User: How does this starting nanobody sit on its target, small ribosomal subunit protein bS20 from Candidatus Uhrbacteria?

Target: MPHSLSAAKRLRQTKKRTSRNRMWKGRVKELVKESKKLIALKDAKSPDTVKKALATVDRAVAKGVLHRNTGARLKSRLMKRLNSINKS

Starting design: QVQLVESGGGLVQAGGSLRLSCAASGRTDSINRMGWFRQAPGKERESVAAINLFLDRTHYADSVKGRFTISRDNSKNTVYLQMNSLKPEDTAVYYCAATSGFGRFTERNINYWGQGTQVTVSS

Advisor: It lies against a helical surface. All structures and outcomes here are computed predictions, untested by experiment, and numbering is sequential rather than by an antibody scheme.

In the binder's CDR1 loop, Asn32 and the Asp29 backbone hydrogen-bond to target Arg27, while Arg33 forms a salt bridge with target Glu30. In CDR2, Asn52 hydrogen-bonds to that glutamate, Phe54 rests against target Arg27, and Leu55 covers target Glu30, Leu31 and Glu34. Binder Asp56 and Arg57 pair with target Lys52 and Glu34, respectively. From CDR3, Phe102 lies across target Met23, Gly26, Arg27 and Glu30.

User: What happens with the binder mutations Arg33 to Leu and Phe102 to Leu?

Advisor: Predicted binding is weaker, so the starting design remains the running best. Leucine cannot form Arg33's salt bridge to target Glu30, and it offers less surface than the Phe102 ring. Either loss could matter, but the variant cannot be placed reliably, so its contacts are unknown.

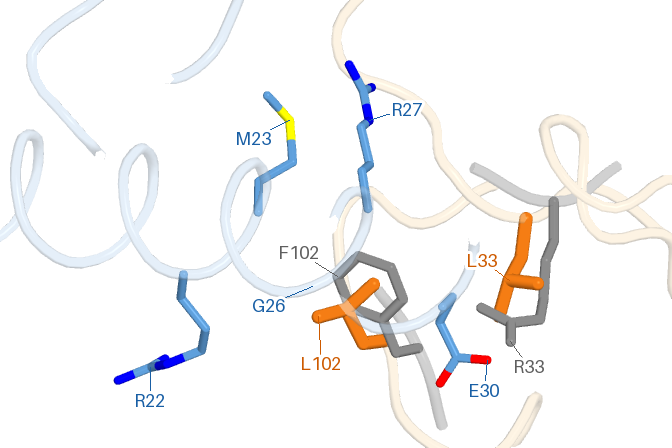
Binder Phe102 to Leu and Arg33 to Leu, with old side chains gray, new ones orange, and target Arg22, Met23, Gly26, Arg27 and Glu30 blue. The close-ups each come from a single predicted structure, whose polar contacts are dashed; some don't hold up in repeat predictions, and the text doesn't count them.

User: What about Ser30 to Pro with Phe102 to Asp?

Advisor: The calculation disfavors this step. Binder Ser30 only grazes target Met23 and Arg27, whereas Phe102 makes broad contact. No dependable pose emerges, but proline may constrain CDR1, and aspartate would replace a ring with a negative charge near target Glu30.

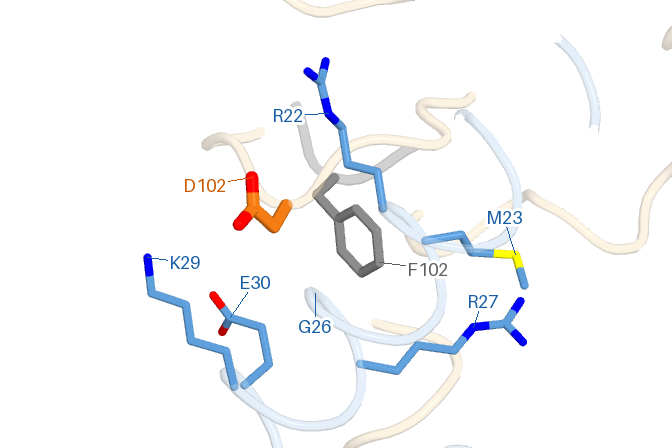
Binder Phe102 to Asp, beside target Met23, Gly26, Arg27 and Glu30.

User: And Asn52 to Lys with Phe102 to Thr?

Advisor: This pair ranks lower and is dropped. Its placement is uncertain. Lysine could in principle pair with target Glu30, but may be too long for the space where Asn52 makes its hydrogen bond. Threonine probably covers less of the helix than phenylalanine.

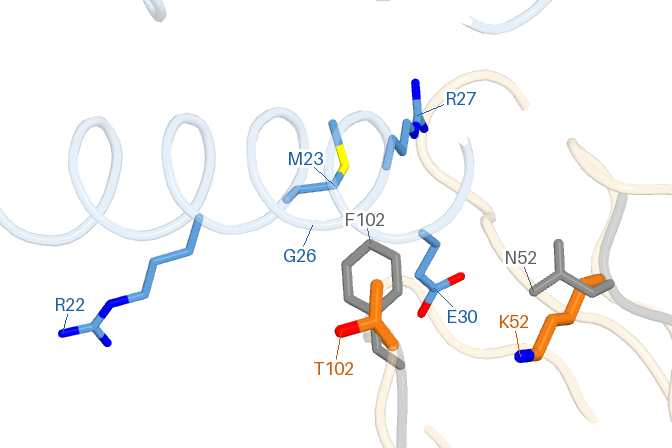
Binder Phe102 to Thr and Asn52 to Lys, near target Met23, Gly26, Arg27 and Glu30.

User: How do Ser30 to Asp and Leu55 to Ile fare?

Advisor: Predicted binding is stronger, and both mutations enter the running best. Binder Asp30 settles against target Met23, which serine only brushes. Ile55 keeps leucine's contacts with target Leu31 and Glu34, though not Glu30. Binder Asn32 also reaches Met23, and the Ile31 backbone gains a hydrogen bond to target Arg27. A closer CDR1 fit may explain the gain, but neither mutation is tested alone.

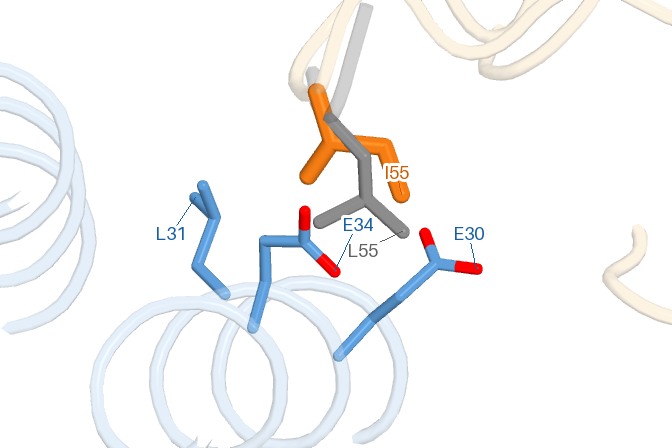
Binder Leu55 to Ile, beside target Glu30, Leu31 and Glu34.

User: What follows from Ser100 to Lys and Phe102 to Tyr?

Advisor: The predicted effect is negative, so neither is kept. Binder Ser100, in CDR3, lightly touches target Met23. Lysine adds positive charge near an arginine-rich stretch of the target, and tyrosine adds a hydroxyl that may be costly to bury. Without a reliable pose, both reasons are conjecture.

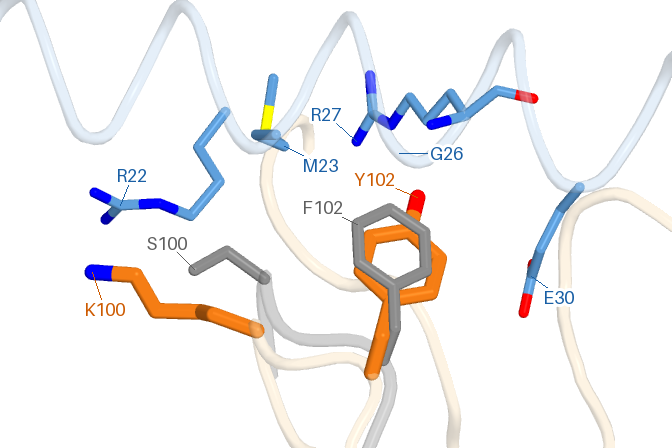
Binder Phe102 to Tyr and Ser100 to Lys, with target Arg22, Met23, Gly26, Arg27 and Glu30.

User: And Ser100 to Thr with Phe102 to Trp?

Advisor: By the model, this variant is less likely to bind. Binder Thr100 skims target Met23 just as serine does. Trp102 still covers target Gly26, Arg27 and Glu30 but loses Met23. Binder Asn32 also leaves Met23, and Asn52 loses its hydrogen bond to Glu30, suggesting that the added bulk disturbs neighboring loops.

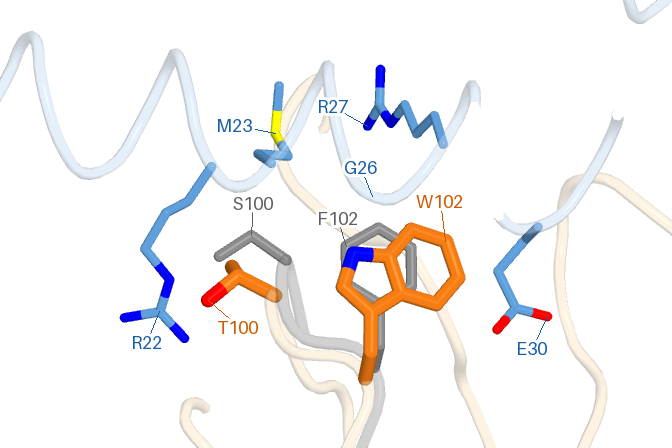
Binder Phe102 to Trp and Ser100 to Thr, near target Met23, Gly26, Arg27 and Glu30.

User: What do Asp30 to Phe and Ile55 to Lys do?

Advisor: They make predicted binding much weaker, and the running best stands. Binder Asp30 lies against target Met23, and Ile55 against target Leu31 and Glu34. The new contacts are unresolved. Although lysine might pair with Glu34, its charge would suit Leu31 poorly, and phenylalanine may crowd CDR1.

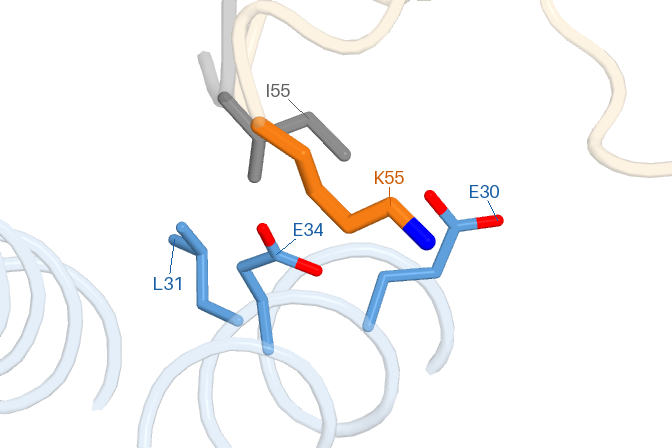
Binder Ile55 to Lys, beside target Glu30, Leu31 and Glu34.

User: What about Asp30 to Ala with Phe54 to Asn?

Advisor: The calculation strongly favors this step, and both mutations join the running best. Like phenylalanine, binder Asn54 contacts target Arg27 and Leu31, but it also hydrogen-bonds to Glu30 and the Arg27 backbone, while its own backbone bonds to target Lys52.

Binder Ala30 only grazes target Met23 and Arg27, and the Ile31 backbone bond and Asn32's contact with Met23 disappear. The new CDR2 bonds plausibly outweigh these losses, since a small amide can satisfy polar groups that a phenyl ring only covers.

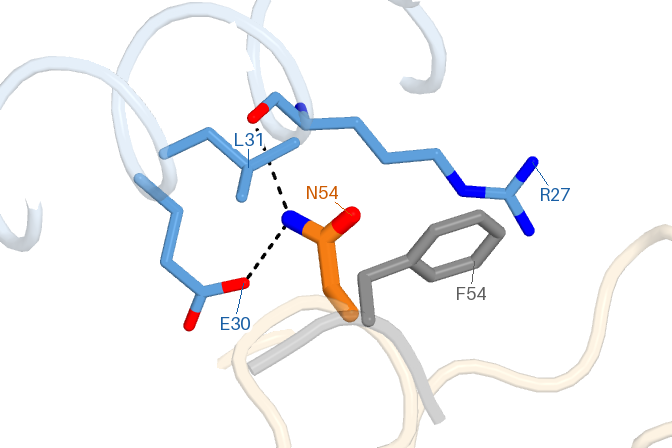
Binder Phe54 to Asn, with target Arg27, Glu30 and Leu31.

User: How do Asn32 to Gln and Ile55 to Ala compare with that?

Advisor: They rank far lower. In the running best, Asn32 hydrogen-bonds to target Arg27, and Ile55 now touches target Glu30 as well as Leu31 and Glu34. The variant has no trustworthy placement, but glutamine may overshoot the bond, and alanine would leave much of that patch uncovered.

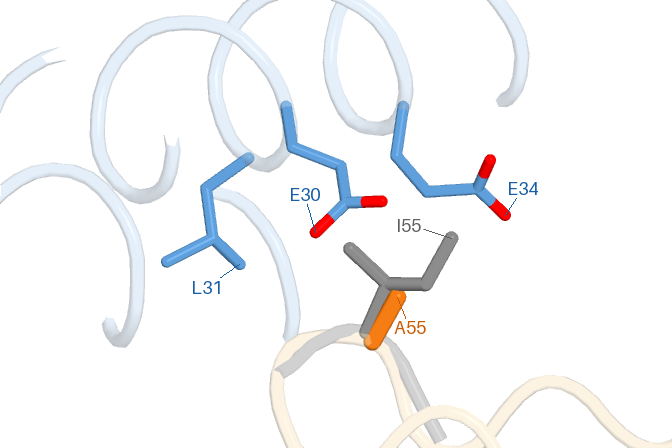
Binder Ile55 to Ala, laid onto the earlier design's pose beside target Glu30, Leu31 and Glu34.

User: And Asn32 to Ile with Leu53 to Asp?

Advisor: The predicted effect is strongly negative. Binder Ile32 touches target Arg27 without asparagine's hydrogen bond. In CDR2, Asp53 trades leucine's faint contact with target Lys52 for a salt bridge to Arg27. Binder Asp56 gains a bridge to target Lys45, and framework Lys76 is no longer near the like-charged Lys52. These mostly attractive changes do not explain the result, though the lost hydrogen bond may contribute.

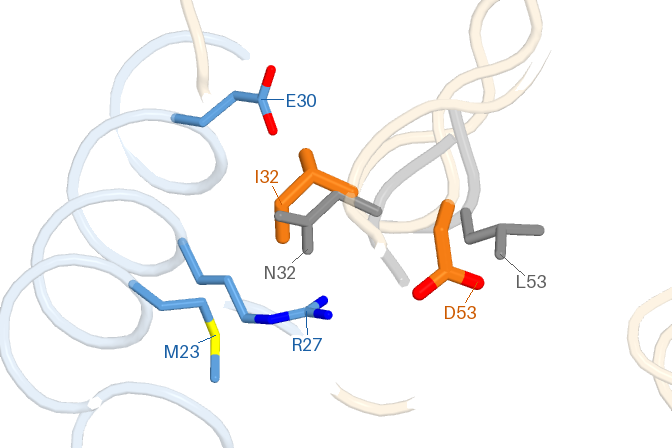
Binder Asn32 to Ile and Leu53 to Asp, near target Met23, Arg27 and Glu30.

User: What happens with Asn54 to Phe and Thr99 to Glu?

Advisor: Predicted binding is much weaker. Binder Phe54 retains contact with target Arg27 and Leu31 and the backbone bond to Lys52, but loses the hydrogen bonds to Glu30 and the Arg27 backbone. CDR3 position 99 has no lasting target contact before or after. That points toward the missing amide, although glutamate could act indirectly.

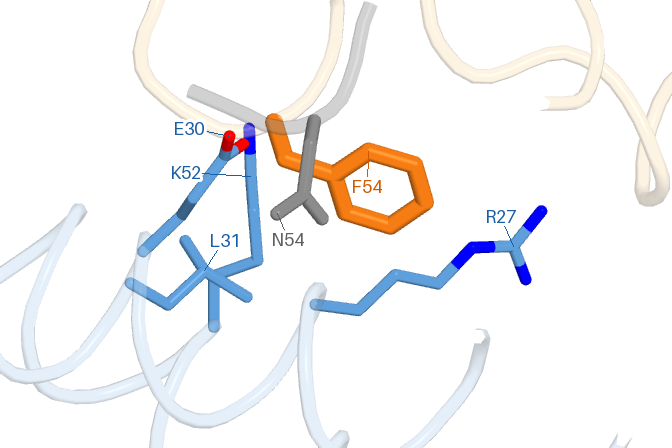
Binder Asn54 to Phe, with target Arg27, Glu30, Leu31 and Lys52.

User: What about Arg33 to Tyr and Asp56 to Asn?

Advisor: This step is heavily disfavored by the calculation. Binder Tyr33 merely brushes target Glu30, and Asn56 lets go of target Lys52, so both positions lose their salt bridges. Binder Asn54 also loses its contact with target Leu31 and its bond to the Arg27 backbone. New contact between binder Arg57 and target Lys37 apparently cannot compensate.

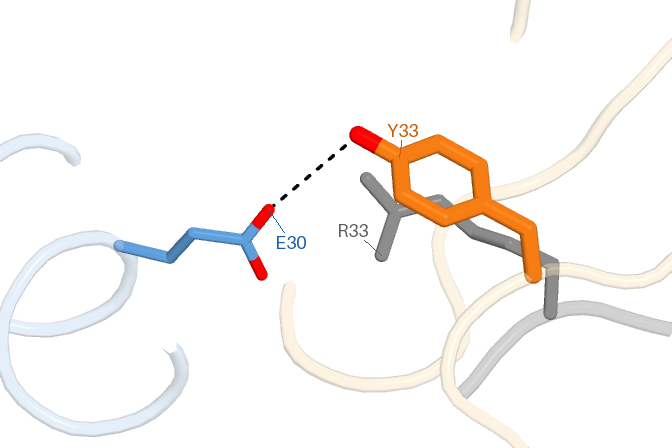
Binder Arg33 to Tyr, beside target Glu30.

User: And Arg57 to Ile with Phe102 to Tyr?

Advisor: The model makes this variant far less likely to bind. Binder Arg57 sits near the like-charged target Lys37 but pairs with Glu34, so isoleucine would remove an attraction along with a repulsion. Tyrosine adds polarity to the ring lying on target Met23, Gly26 and Arg27. The pose is too uncertain to confirm either explanation.

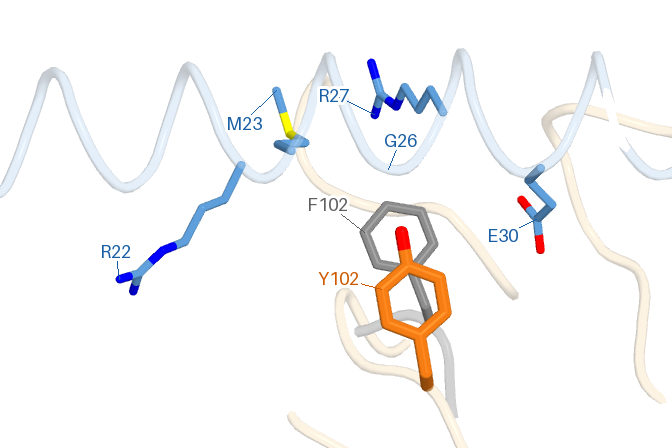
Binder Phe102 to Tyr, laid onto the earlier design's pose near target Met23, Gly26 and Arg27.

User: How do Asn32 to Arg and Ile55 to Pro fare?

Advisor: They rank far below the running best. No clear binding arrangement emerges. Arginine would put a positive charge where Asn32 bonds to the positive target Arg27, while proline could bend CDR2 away from the Leu31 patch that Ile55 covers on the target.

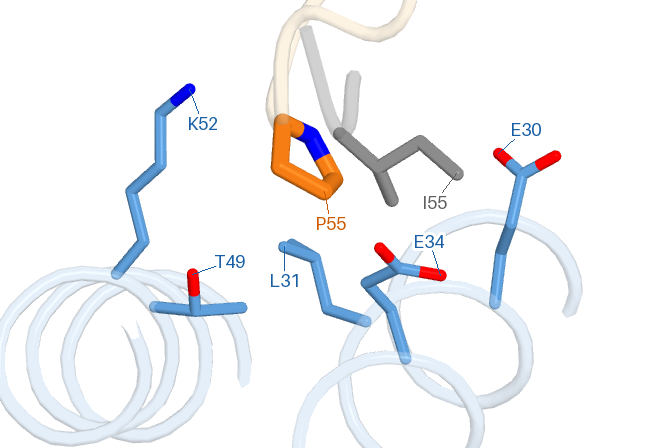
Binder Ile55 to Pro, laid onto the earlier design's pose near target Glu30, Leu31, Glu34, Thr49 and Lys52.

User: What do Arg33 to Lys and Ile55 to Leu do?

Advisor: Predicted binding is about the same, so the running best stays. Binder Leu55 covers target Glu30, Leu31 and Glu34 as isoleucine does. Lys33 does not maintain the salt bridge to Glu30, while the binder's Ile31 backbone regains its bond to target Arg27. That bridge may therefore be dispensable, or its loss may be offset.

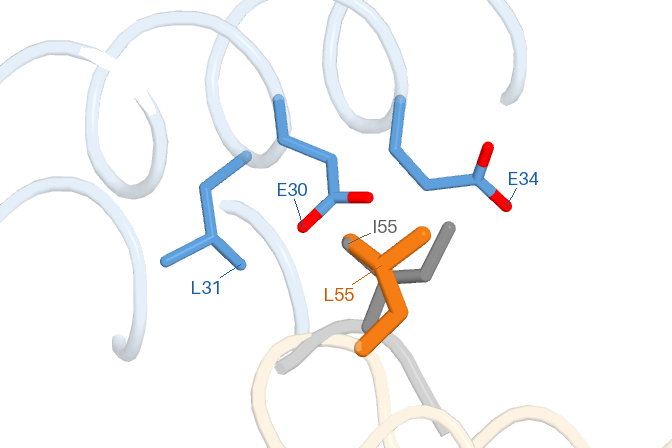
Binder Ile55 to Leu, beside target Glu30, Leu31 and Glu34.

User: And Ile31 to Leu with Ile55 to Asp?

Advisor: This step has a large negative predicted effect. Binder Ile31 only skims target Arg27, though replacing it could reshape CDR1. Aspartate at 55 would exchange a nonpolar contact with target Leu31 for a negative charge between Glu30 and Glu34. Repulsion is plausible, but there is no reliable pose to show it.

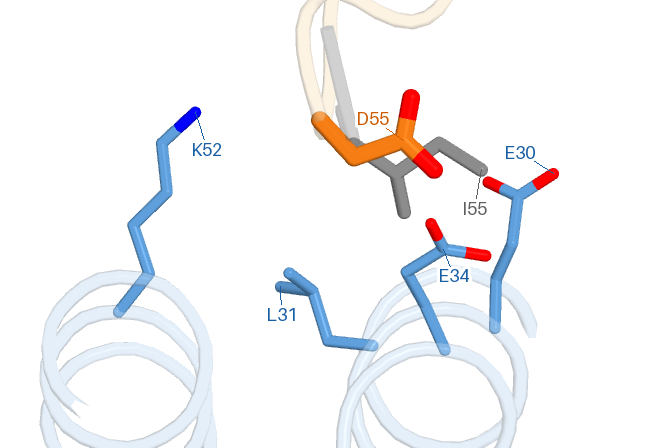
Binder Ile55 to Asp, laid onto the earlier design's pose near target Glu30, Leu31, Glu34 and Lys52.

User: What about Asn54 to Phe with Ile55 to Leu?

Advisor: The calculation strongly disfavors the pair. Binder Phe54 keeps only the contact with target Arg27, losing Leu31 and all of Asn54's hydrogen bonds. Leu55 touches target Leu31 and Glu34 but not Glu30. Binder Lys76 is no longer close to target Lys52, which does not rescue the design. Since leucine at 55 is tolerated alongside Lys33, losing Asn54 is the likelier cause.

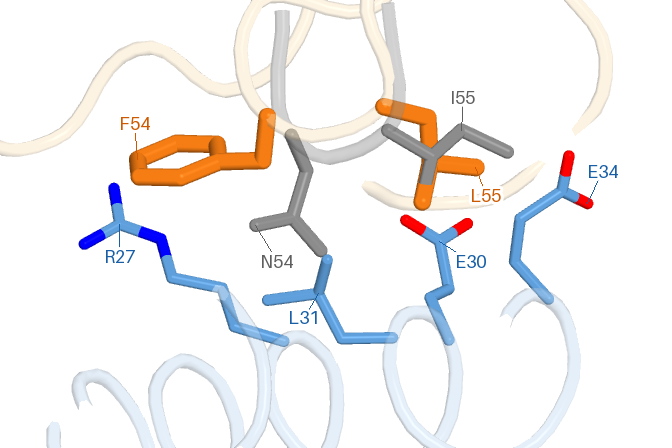
Binder Asn54 to Phe and Ile55 to Leu, with target Arg27, Glu30, Leu31 and Glu34.

User: Which design ranks highest overall?

Advisor: The one carrying Ser30 to Ala, Phe54 to Asn and Leu55 to Ile. Its predicted binding is much stronger than the starting design's, with moderate confidence in the interface.

Final design: QVQLVESGGGLVQAGGSLRLSCAASGRTDAINRMGWFRQAPGKERESVAAINLNIDRTHYADSVKGRFTISRDNSKNTVYLQMNSLKPEDTAVYYCAATSGFGRFTERNINYWGQGTQVTVSS

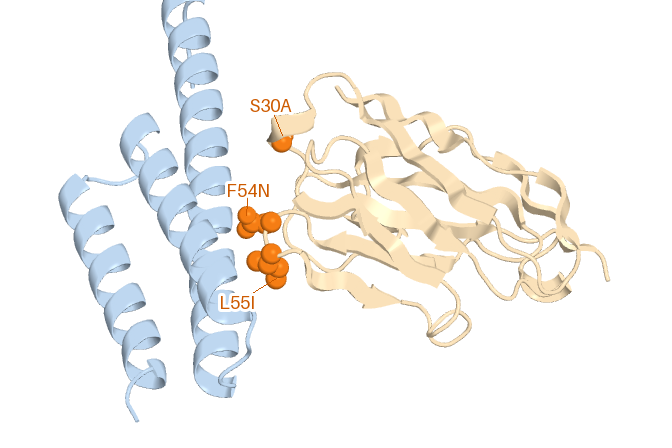
The whole final complex, with the target pale blue, the binder pale orange, and side chains that differ from the start as orange spheres.

User: What does this target want from a binder?

Advisor: The predictions favor a small amide, asparagine, at binder position 54, bonding to target Glu30 and the Arg27 backbone. Beside it, they favor isoleucine or leucine at 55 against target Leu31. Phenylalanine is preferred at 102, over target Met23, Gly26 and Arg27, and every variant replacing it ranks lower.

Around these, they favor keeping binder Asn32 and Asn52 for hydrogen bonds to target Arg27 and Glu30, and binder Asp56 and Arg57 for salt bridges to target Lys52 and Glu34. Binder position 33 appears to accept arginine or lysine, and alanine suffices at 30.

Because the mutations come in pairs, each preference is an inference. On that basis, the predictions argue against charge, proline or alanine at 55, phenylalanine at 54, bulkier residues at 32, and uncharged replacements at 33, 56 and 57.